Scientist: The target is a guanine deaminase from Pseudomonadota, possibly just one domain of it: MYQETFMKRALALSAKALETPGTEPFGAVVVKDGWVVGEGLNHSVANFDPTSHGEVEAIRDACRRLRSVDLAGCDLYTSCEPCALCVAAMRIVGIRELFYAASMEQAGQAFDGLPAAARHPIDVDDLRAEAGAPLALRKMPAQQHLADKATEVLAAWAAPRKR

The starting binder is a nanobody: QVQLVESGGGLVQAGGSLRLSCAASGLTFGDYILGWFRQAPGKEREFVAAIFDETLSDYADSVKGRFTISRDNSKNTQYLQMNSLKPEDTAVYYCAALEKNVGGGRRRPTYWGQGTQVTVSS

Folding the sequences together gives this model.
Amino acid sequence: MYQETFMKRALALSAKALETPGTEPFGAVVVKDGWVVGEGLNHSVANFDPTSHGEVEAIRDACRRLRSVDLAGCDLYTSCEPCALCVAAMRIVGIRELFYAASMEQAGQAFDGLPAAARHPIDVDDLRAEAGAPLALRKMPAQQHLADKATEVLAAWAAPRKR
Amino acid sequence: QVQLVESGGGLVQAGGSLRLSCAASGLTFGDYILGWFRQAPGKEREFVAAIFDETLSDYADSVKGRFTISRDNSKNTQYLQMNSLKPEDTAVYYCAALEKNVGGGRRRPTYWGQGTQVTVSS
Repeated sequence: MYQETFMKRALALSAKALETPGTEPFGAVVVKDGWVVGEGLNHSVANFDPTSHGEVEAIRDACRRLRSVDLAGCDLYTSCEPCALCVAAMRIVGIRELFYAASMEQAGQAFDGLPAAARHPIDVDDLRAEAGAPLALRKMPAQQHLADKATEVLAAWAAPRKR
Repeated sequence: QVQLVESGGGLVQAGGSLRLSCAASGLTFGDYILGWFRQAPGKEREFVAAIFDETLSDYADSVKGRFTISRDNSKNTQYLQMNSLKPEDTAVYYCAALEKNVGGGRRRPTYWGQGTQVTVSS
């Protein structure tokens, strides 16, 4: 169930970017049973980590605090509609429900006219299309090599965990 | 099984201090996030403070700088030190514990105490 207090906290995080070099105004929180268990702000430029989106940071933070890779029963509040990377991260950890404030279109309008140096751009439509495409149809070429040796490592890892 | 019992509530003048205690049984503190919530009449229960481990805690903006959460693992007890109290801090305060997920994808509910009344007069 949506609670405005958690969206306000995500927005407060996003507002820190106004005064923090190397950040962008994308804040998120992860909530479980009324607890804010994780929070994040986009630090992509500050950390030289293009995966350091607000949502990904909030998920990482929640997993550390809960000592779990499973966030079932958690909701994610984000200041802006997430890209495909963040959606995949949410799906992997089992986020129950997403609440977002600004849409991609609204963010695009707000950033209209920004010089290229002001923001690290991401083609969100291209990213979404590529991530969901079958391997043969992706723009990024892929080749398989050393499958037998890789499979041996996988089997060796799995064998003692089956007993 | 898990039991949380609050104490230390009462009536205090604005600007005063109180220390709430929460004794826990049936849990191992390292496996839980511990915290405090409060509920004023006619309002929804709201987060006040949490302690995630010995080095990490979190506070609602309205209490930052005035409230301090701590715990004593040897006594299975957590504390909320409340300073510079204001009339808007008047509420029933609930001790709470959230079990950390250690795999398996199970939902883990929050455990609640019965509550202790804090009243701040102007």

With residues numbered sequentially along each chain, where does it sit?

Colleague: Against a strand bearing the target's W35, and a nearby helix end and loop bearing R65, L66 and R67. The binder's I33, F37, A50, A96, L98 and T110 surround W35, while its D31 and D58 form salt bridges with the target's R67 and R9. Every structure here is computed, and each statement about binding rests on a prediction for the interface, not a measurement.

Scientist: What does the replacement T110Y do in the binder's CDR3?

Colleague: Predicted affinity is lower. T110 rests against the target's W35 and hydrogen-bonds to it. The variant has no reliable pose, so its contacts are unknown, but a tyrosine ring may be too bulky there.

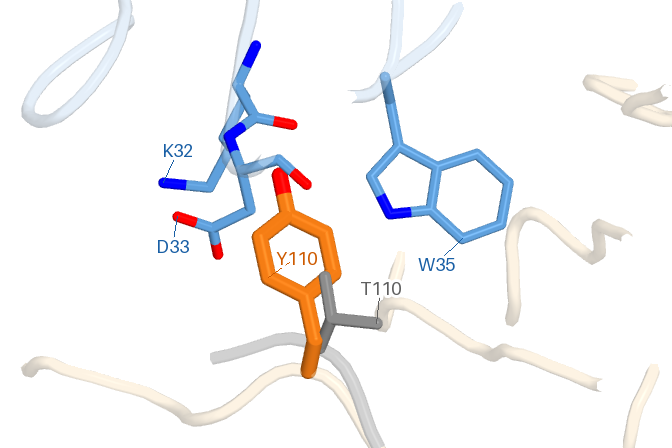
T110Y overlaid on the earlier pose near the target's K32, D33 and W35, with the old side chain gray, the new one orange and target residues blue. These views use one predicted model apiece and draw its polar contacts as dashes; the description keeps to bonds found in a majority of the models.

Scientist: And G35D, in CDR1?

Colleague: It is predicted to diminish binding. The binder's G35 only grazes the target's W35, and with aspartate the complex cannot be modelled with confidence. A charged group probably fits poorly beside the tryptophan ring, where glycine leaves room.

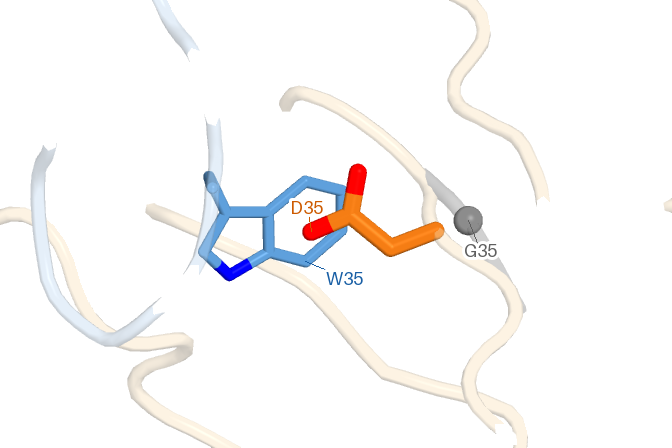
G35D overlaid on the earlier pose, with the target's W35.

Scientist: What about T110R?

Colleague: Predicted affinity falls below the starting design's. No dependable pose emerges to show what replaces threonine's contacts with the target's W35. Arginine and tyrosine differ chemically but are both large, which suggests that space is limited.

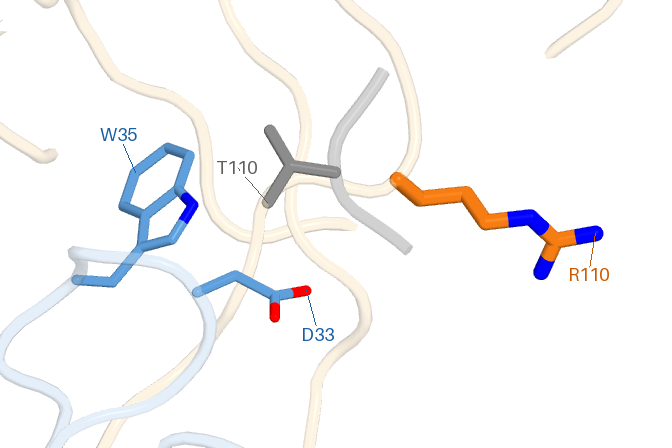
T110R overlaid on the earlier pose, with the target's D33 and W35.

Scientist: How does R108K fare, in CDR3?

Colleague: This replacement is predicted to diminish binding. R108 only brushes the target's K32 and D33, and the lysine variant's placement is uncertain. The charge is unchanged, and such faint contacts don't explain the result.

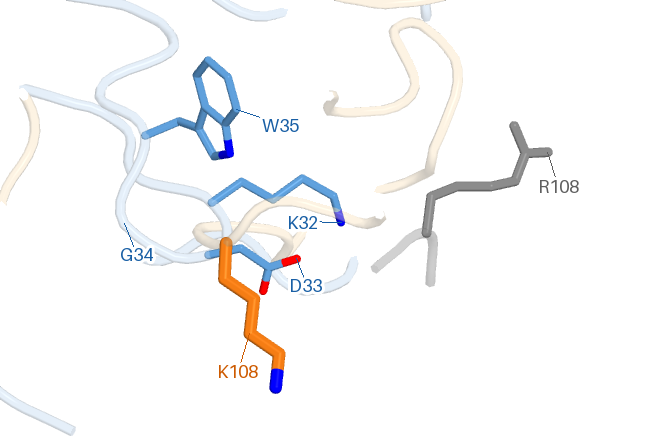
R108K overlaid on the earlier pose, with the target's K32, D33, G34 and W35.

Scientist: And G104R, in the same loop?

Colleague: Predicted affinity is higher, so this variant becomes the current lead. Glycine and arginine alike make only glancing contact with the target's D70. Elsewhere, the binder's R108 gains hydrogen bonds to the target's K32 and S68 and leans against L66, while the binder's D31 loses its salt bridge to R67. The benefit may be indirect, with the loop settling differently once a flexible glycine is gone.

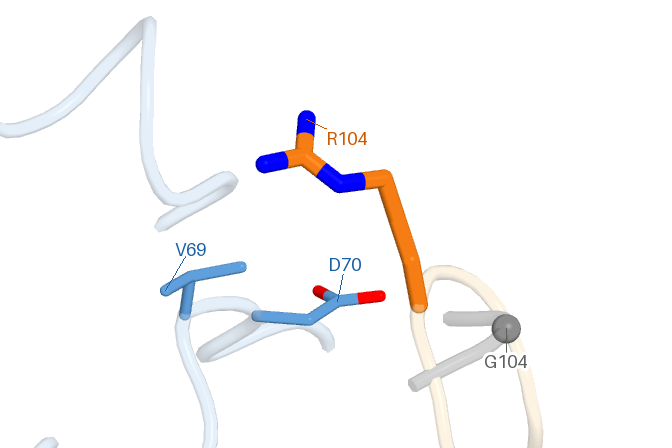
G104R, with the target's V69 and D70.

Scientist: What happens with R106N?

Colleague: Predicted affinity is about the same, and the current lead stays. Neither side chain at this CDR3 position keeps a lasting contact with the target, so the arginine seems dispensable.

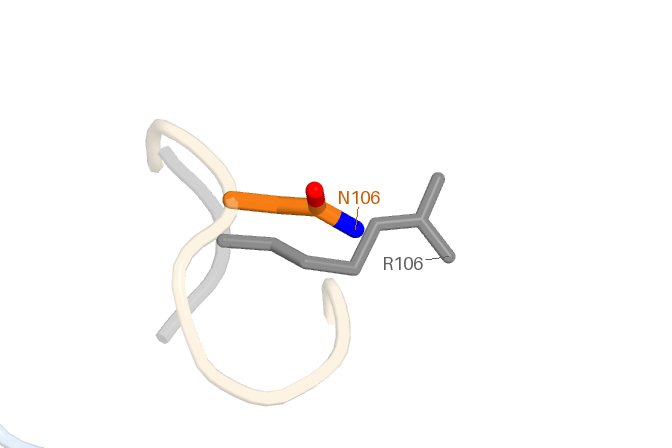
R106N, with no target residue close enough to draw.

Scientist: And R106P?

Colleague: Binding is predicted to diminish. Proline makes no stable target contact either, but the binder's R108 loses its hold on the target's K32, L66 and S68. The binder's F52 newly meets the target's V37, and T110 gains a backbone hydrogen bond to the target's D33. Since asparagine is tolerated, proline's rigid backbone is the likely trouble, reshaping the loop.

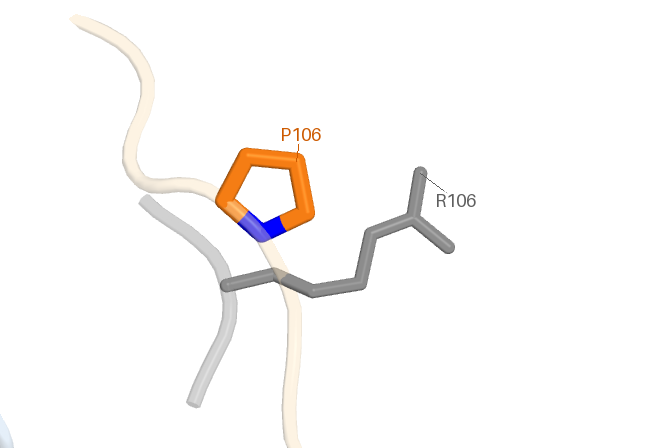
R106P, with no target residue near enough to be shown.

Scientist: What does L98T do, near the start of CDR3?

Colleague: Predicted affinity is much lower. L98 lies against the target's K32 and W35, and the threonine variant yields no trustworthy pose. A shorter, more polar side chain presumably cannot fill that nonpolar space.

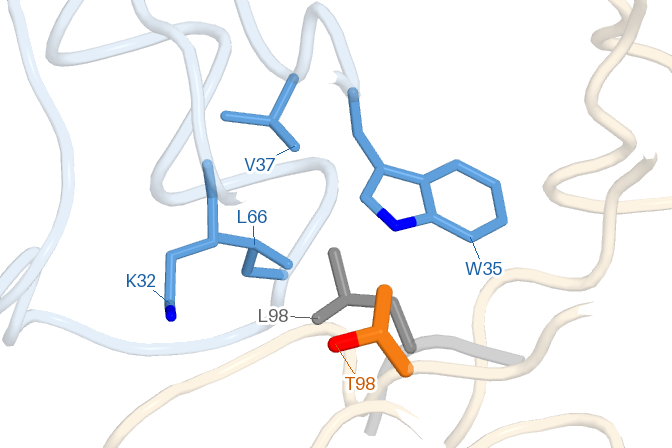
L98T overlaid on the earlier pose, with the target's K32, W35, V37 and L66.

Scientist: What about L56D, in CDR2?

Colleague: It is predicted to boost binding, and joins G104R in the current lead. Leucine simply rests against the target's R65, whereas aspartate forms a salt bridge with it. Pairing charges appears to suit this arginine-rich helix better than nonpolar contact alone.

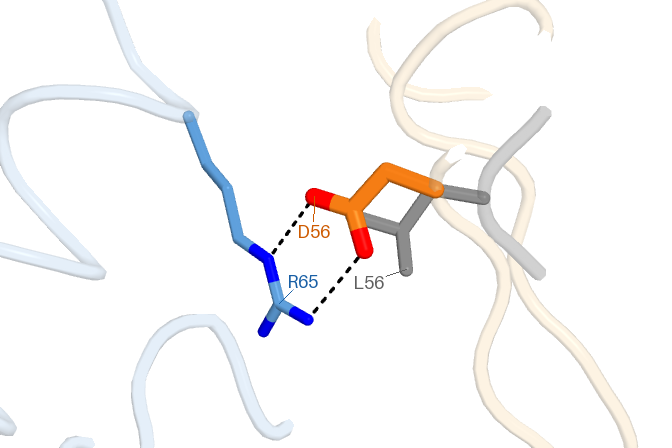
L56D, with the target's R65.

Scientist: And N101G, in CDR3?

Colleague: Predicted affinity hardly changes, so N101 stays. Its hydrogen bond with the target's L66 runs from backbone to backbone, and glycine keeps it, which probably explains the tolerance. The binder's D56 also comes near the target's similarly charged D61, with no evident net cost.

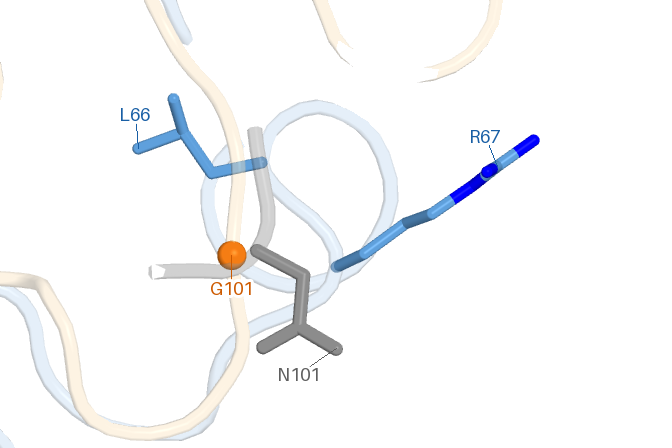
N101G, with the target's L66 and R67.

Scientist: How does I33S fare, in CDR1?

Colleague: Binding is predicted to diminish sharply. In the current lead, the binder's I33 nestles among the target's W35, R65 and L66, linking the strand and helix parts of the site. The serine variant cannot be placed reliably. A small polar side chain likely leaves a gap in that hydrophobic cluster.

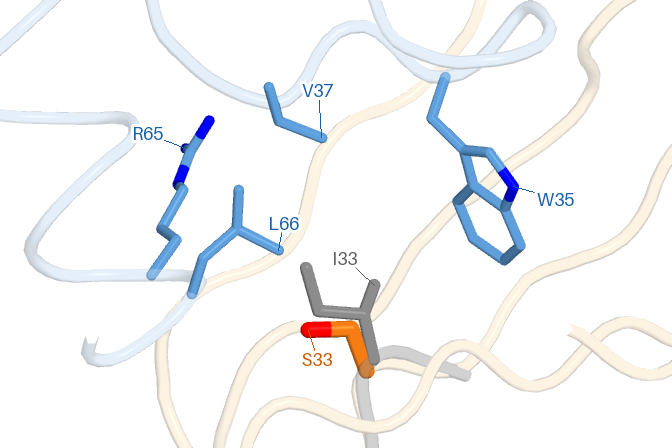
I33S overlaid on the earlier pose, with the target's W35, V37, R65 and L66.

Scientist: What does K100M do, in CDR3?

Colleague: It leaves predicted affinity essentially unchanged, and is not carried forward. K100 lies along the target's L66 and R67, with its positive charge close to that of R67. Methionine keeps the packing and drops the charge, so the apparent repulsion seems to cost little overall.

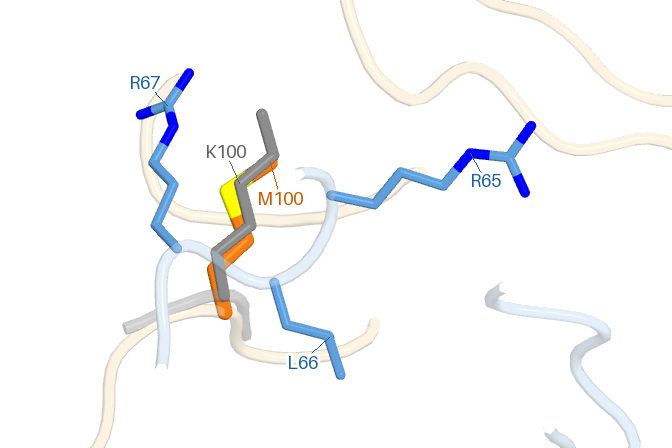
K100M, with the target's R65, L66 and R67.

Scientist: And K100E?

Colleague: Predicted affinity is far lower. Glutamate does form a salt bridge with the target's R67, but lysine's packing against L66 and R67 disappears, as does the backbone hydrogen bond from the binder's G30 to R67. Those contacts seem to be worth more here than an opposite charge.

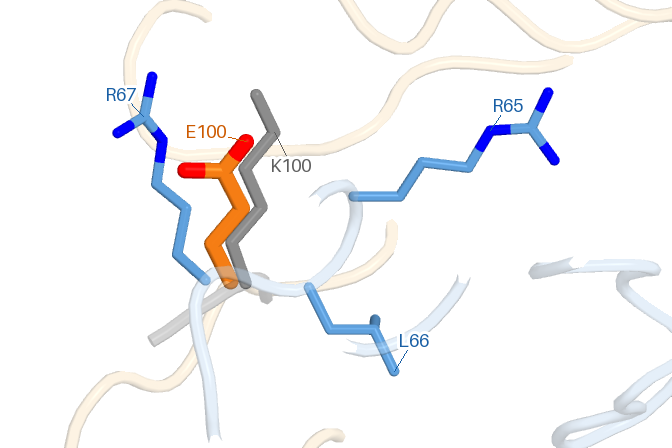
K100E, with the target's R65, L66 and R67.

Scientist: What about K100R?

Colleague: This replacement is predicted to boost binding, and enters the current lead alongside G104R and L56D. Arginine keeps the packing against the target's L66 and R67, despite the like charge, and adds a hydrogen bond to the backbone of R65. The binder's E99 and N101 gain hydrogen bonds to the target's K32, and N101 settles against L66. Meanwhile, the binder's R108 lets go of K32 and L66, and its F37 leaves the target's G34. Taken together, the variants at position 100 suggest that packing matters more than charge, with arginine's reach to the backbone a bonus.

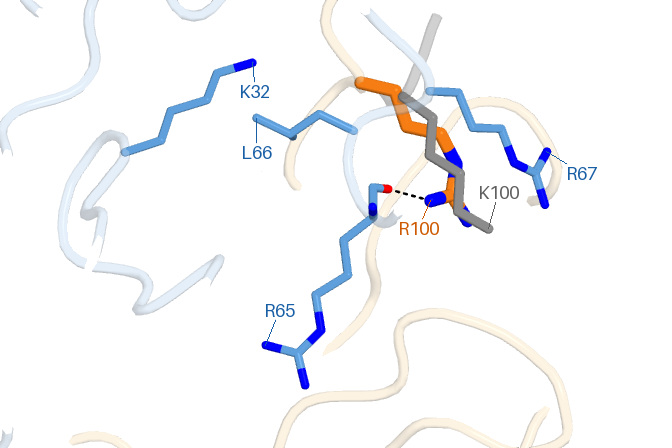
K100R, with the target's K32, R65, L66 and R67.

Scientist: And P109A, further along CDR3?

Colleague: Predicted affinity is similar, so the current lead stands. Proline just skims the target's D33, and alanine has no persistent contact. The binder's E99 and N101 lose their hydrogen bonds to the target's K32, and N101 its backbone bond with L66. The binder's I33 and F37 gain packing against the target's R65 and G34, respectively, and its D58 nears the target's negatively charged E39. These shifts may roughly cancel.

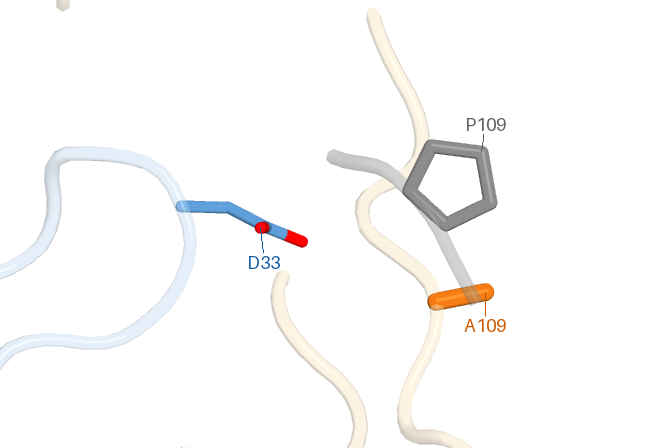
P109A, with the target's D33.

Scientist: What happens with L98M?

Colleague: Predicted affinity is markedly lower. Methionine still contacts the target's K32 and W35, as leucine does. The same E99 and N101 hydrogen bonds vanish as with P109A, and the F37 and D58 shifts recur, while the binder's R108 gains a hydrogen bond to the backbone of the target's D70. Since P109A tolerates those losses, the contacts don't fully explain this drop. With threonine also disfavored, leucine's particular shape may be what counts.

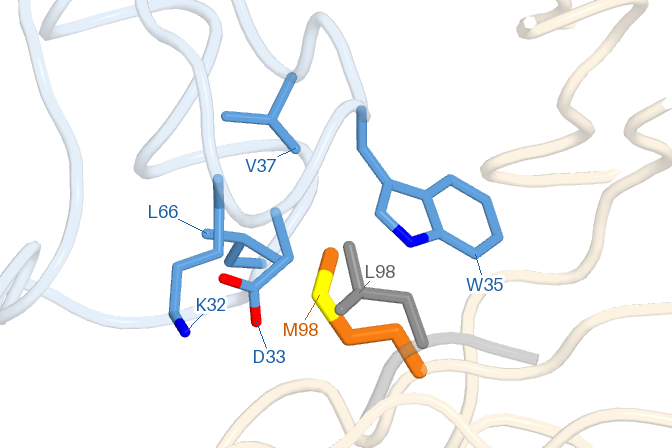
L98M, with the target's K32, D33, W35, V37 and L66.

Scientist: Which design comes out best overall?

Colleague: The one combining G104R, L56D and K100R. Its predicted affinity is far higher than the starting design's, and its interface is modelled with confidence. Its sequence is: QVQLVESGGGLVQAGGSLRLSCAASGLTFGDYILGWFRQAPGKEREFVAAIFDETDSDYADSVKGRFTISRDNSKNTQYLQMNSLKPEDTAVYYCAALERNVGRGRRRPTYWGQGTQVTVSS

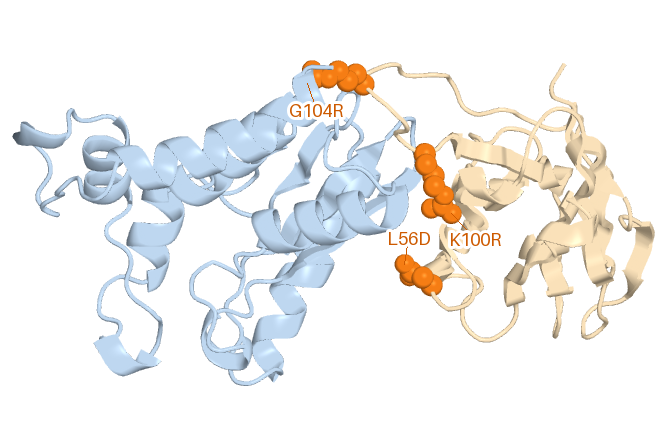
The whole final complex, with the target pale blue, the binder pale orange and side chains that differ from the start as orange spheres.

Scientist: So what does this target want from a binder?

Colleague: The predictions favor a close-fitting, largely nonpolar pocket around the target's W35, formed by the binder's I33, F37, A50, A96, L98 and T110. Of the residues tried, they prefer isoleucine at binder position 33, leucine at 98, glycine at 35 and a compact, hydrogen-bonding threonine at 110.

Around that core, they favor aspartate at binder position 56, which pairs with the target's R64 and R65 in the final model, while the binder's D58 pairs with R9. Position 100 suits a long side chain that lies along the target's L66 and R67, preferably arginine, which also reaches the backbone of R65. Arginine is also preferred at binder positions 104 and 108, for less clear reasons, whereas 101, 106 and 109 each tolerate a replacement.

The predictions argue against crowding the target's W35, shrinking or reshaping the hydrophobic side chains beside it, putting proline at binder position 106, and trading the packing at position 100 for a salt bridge.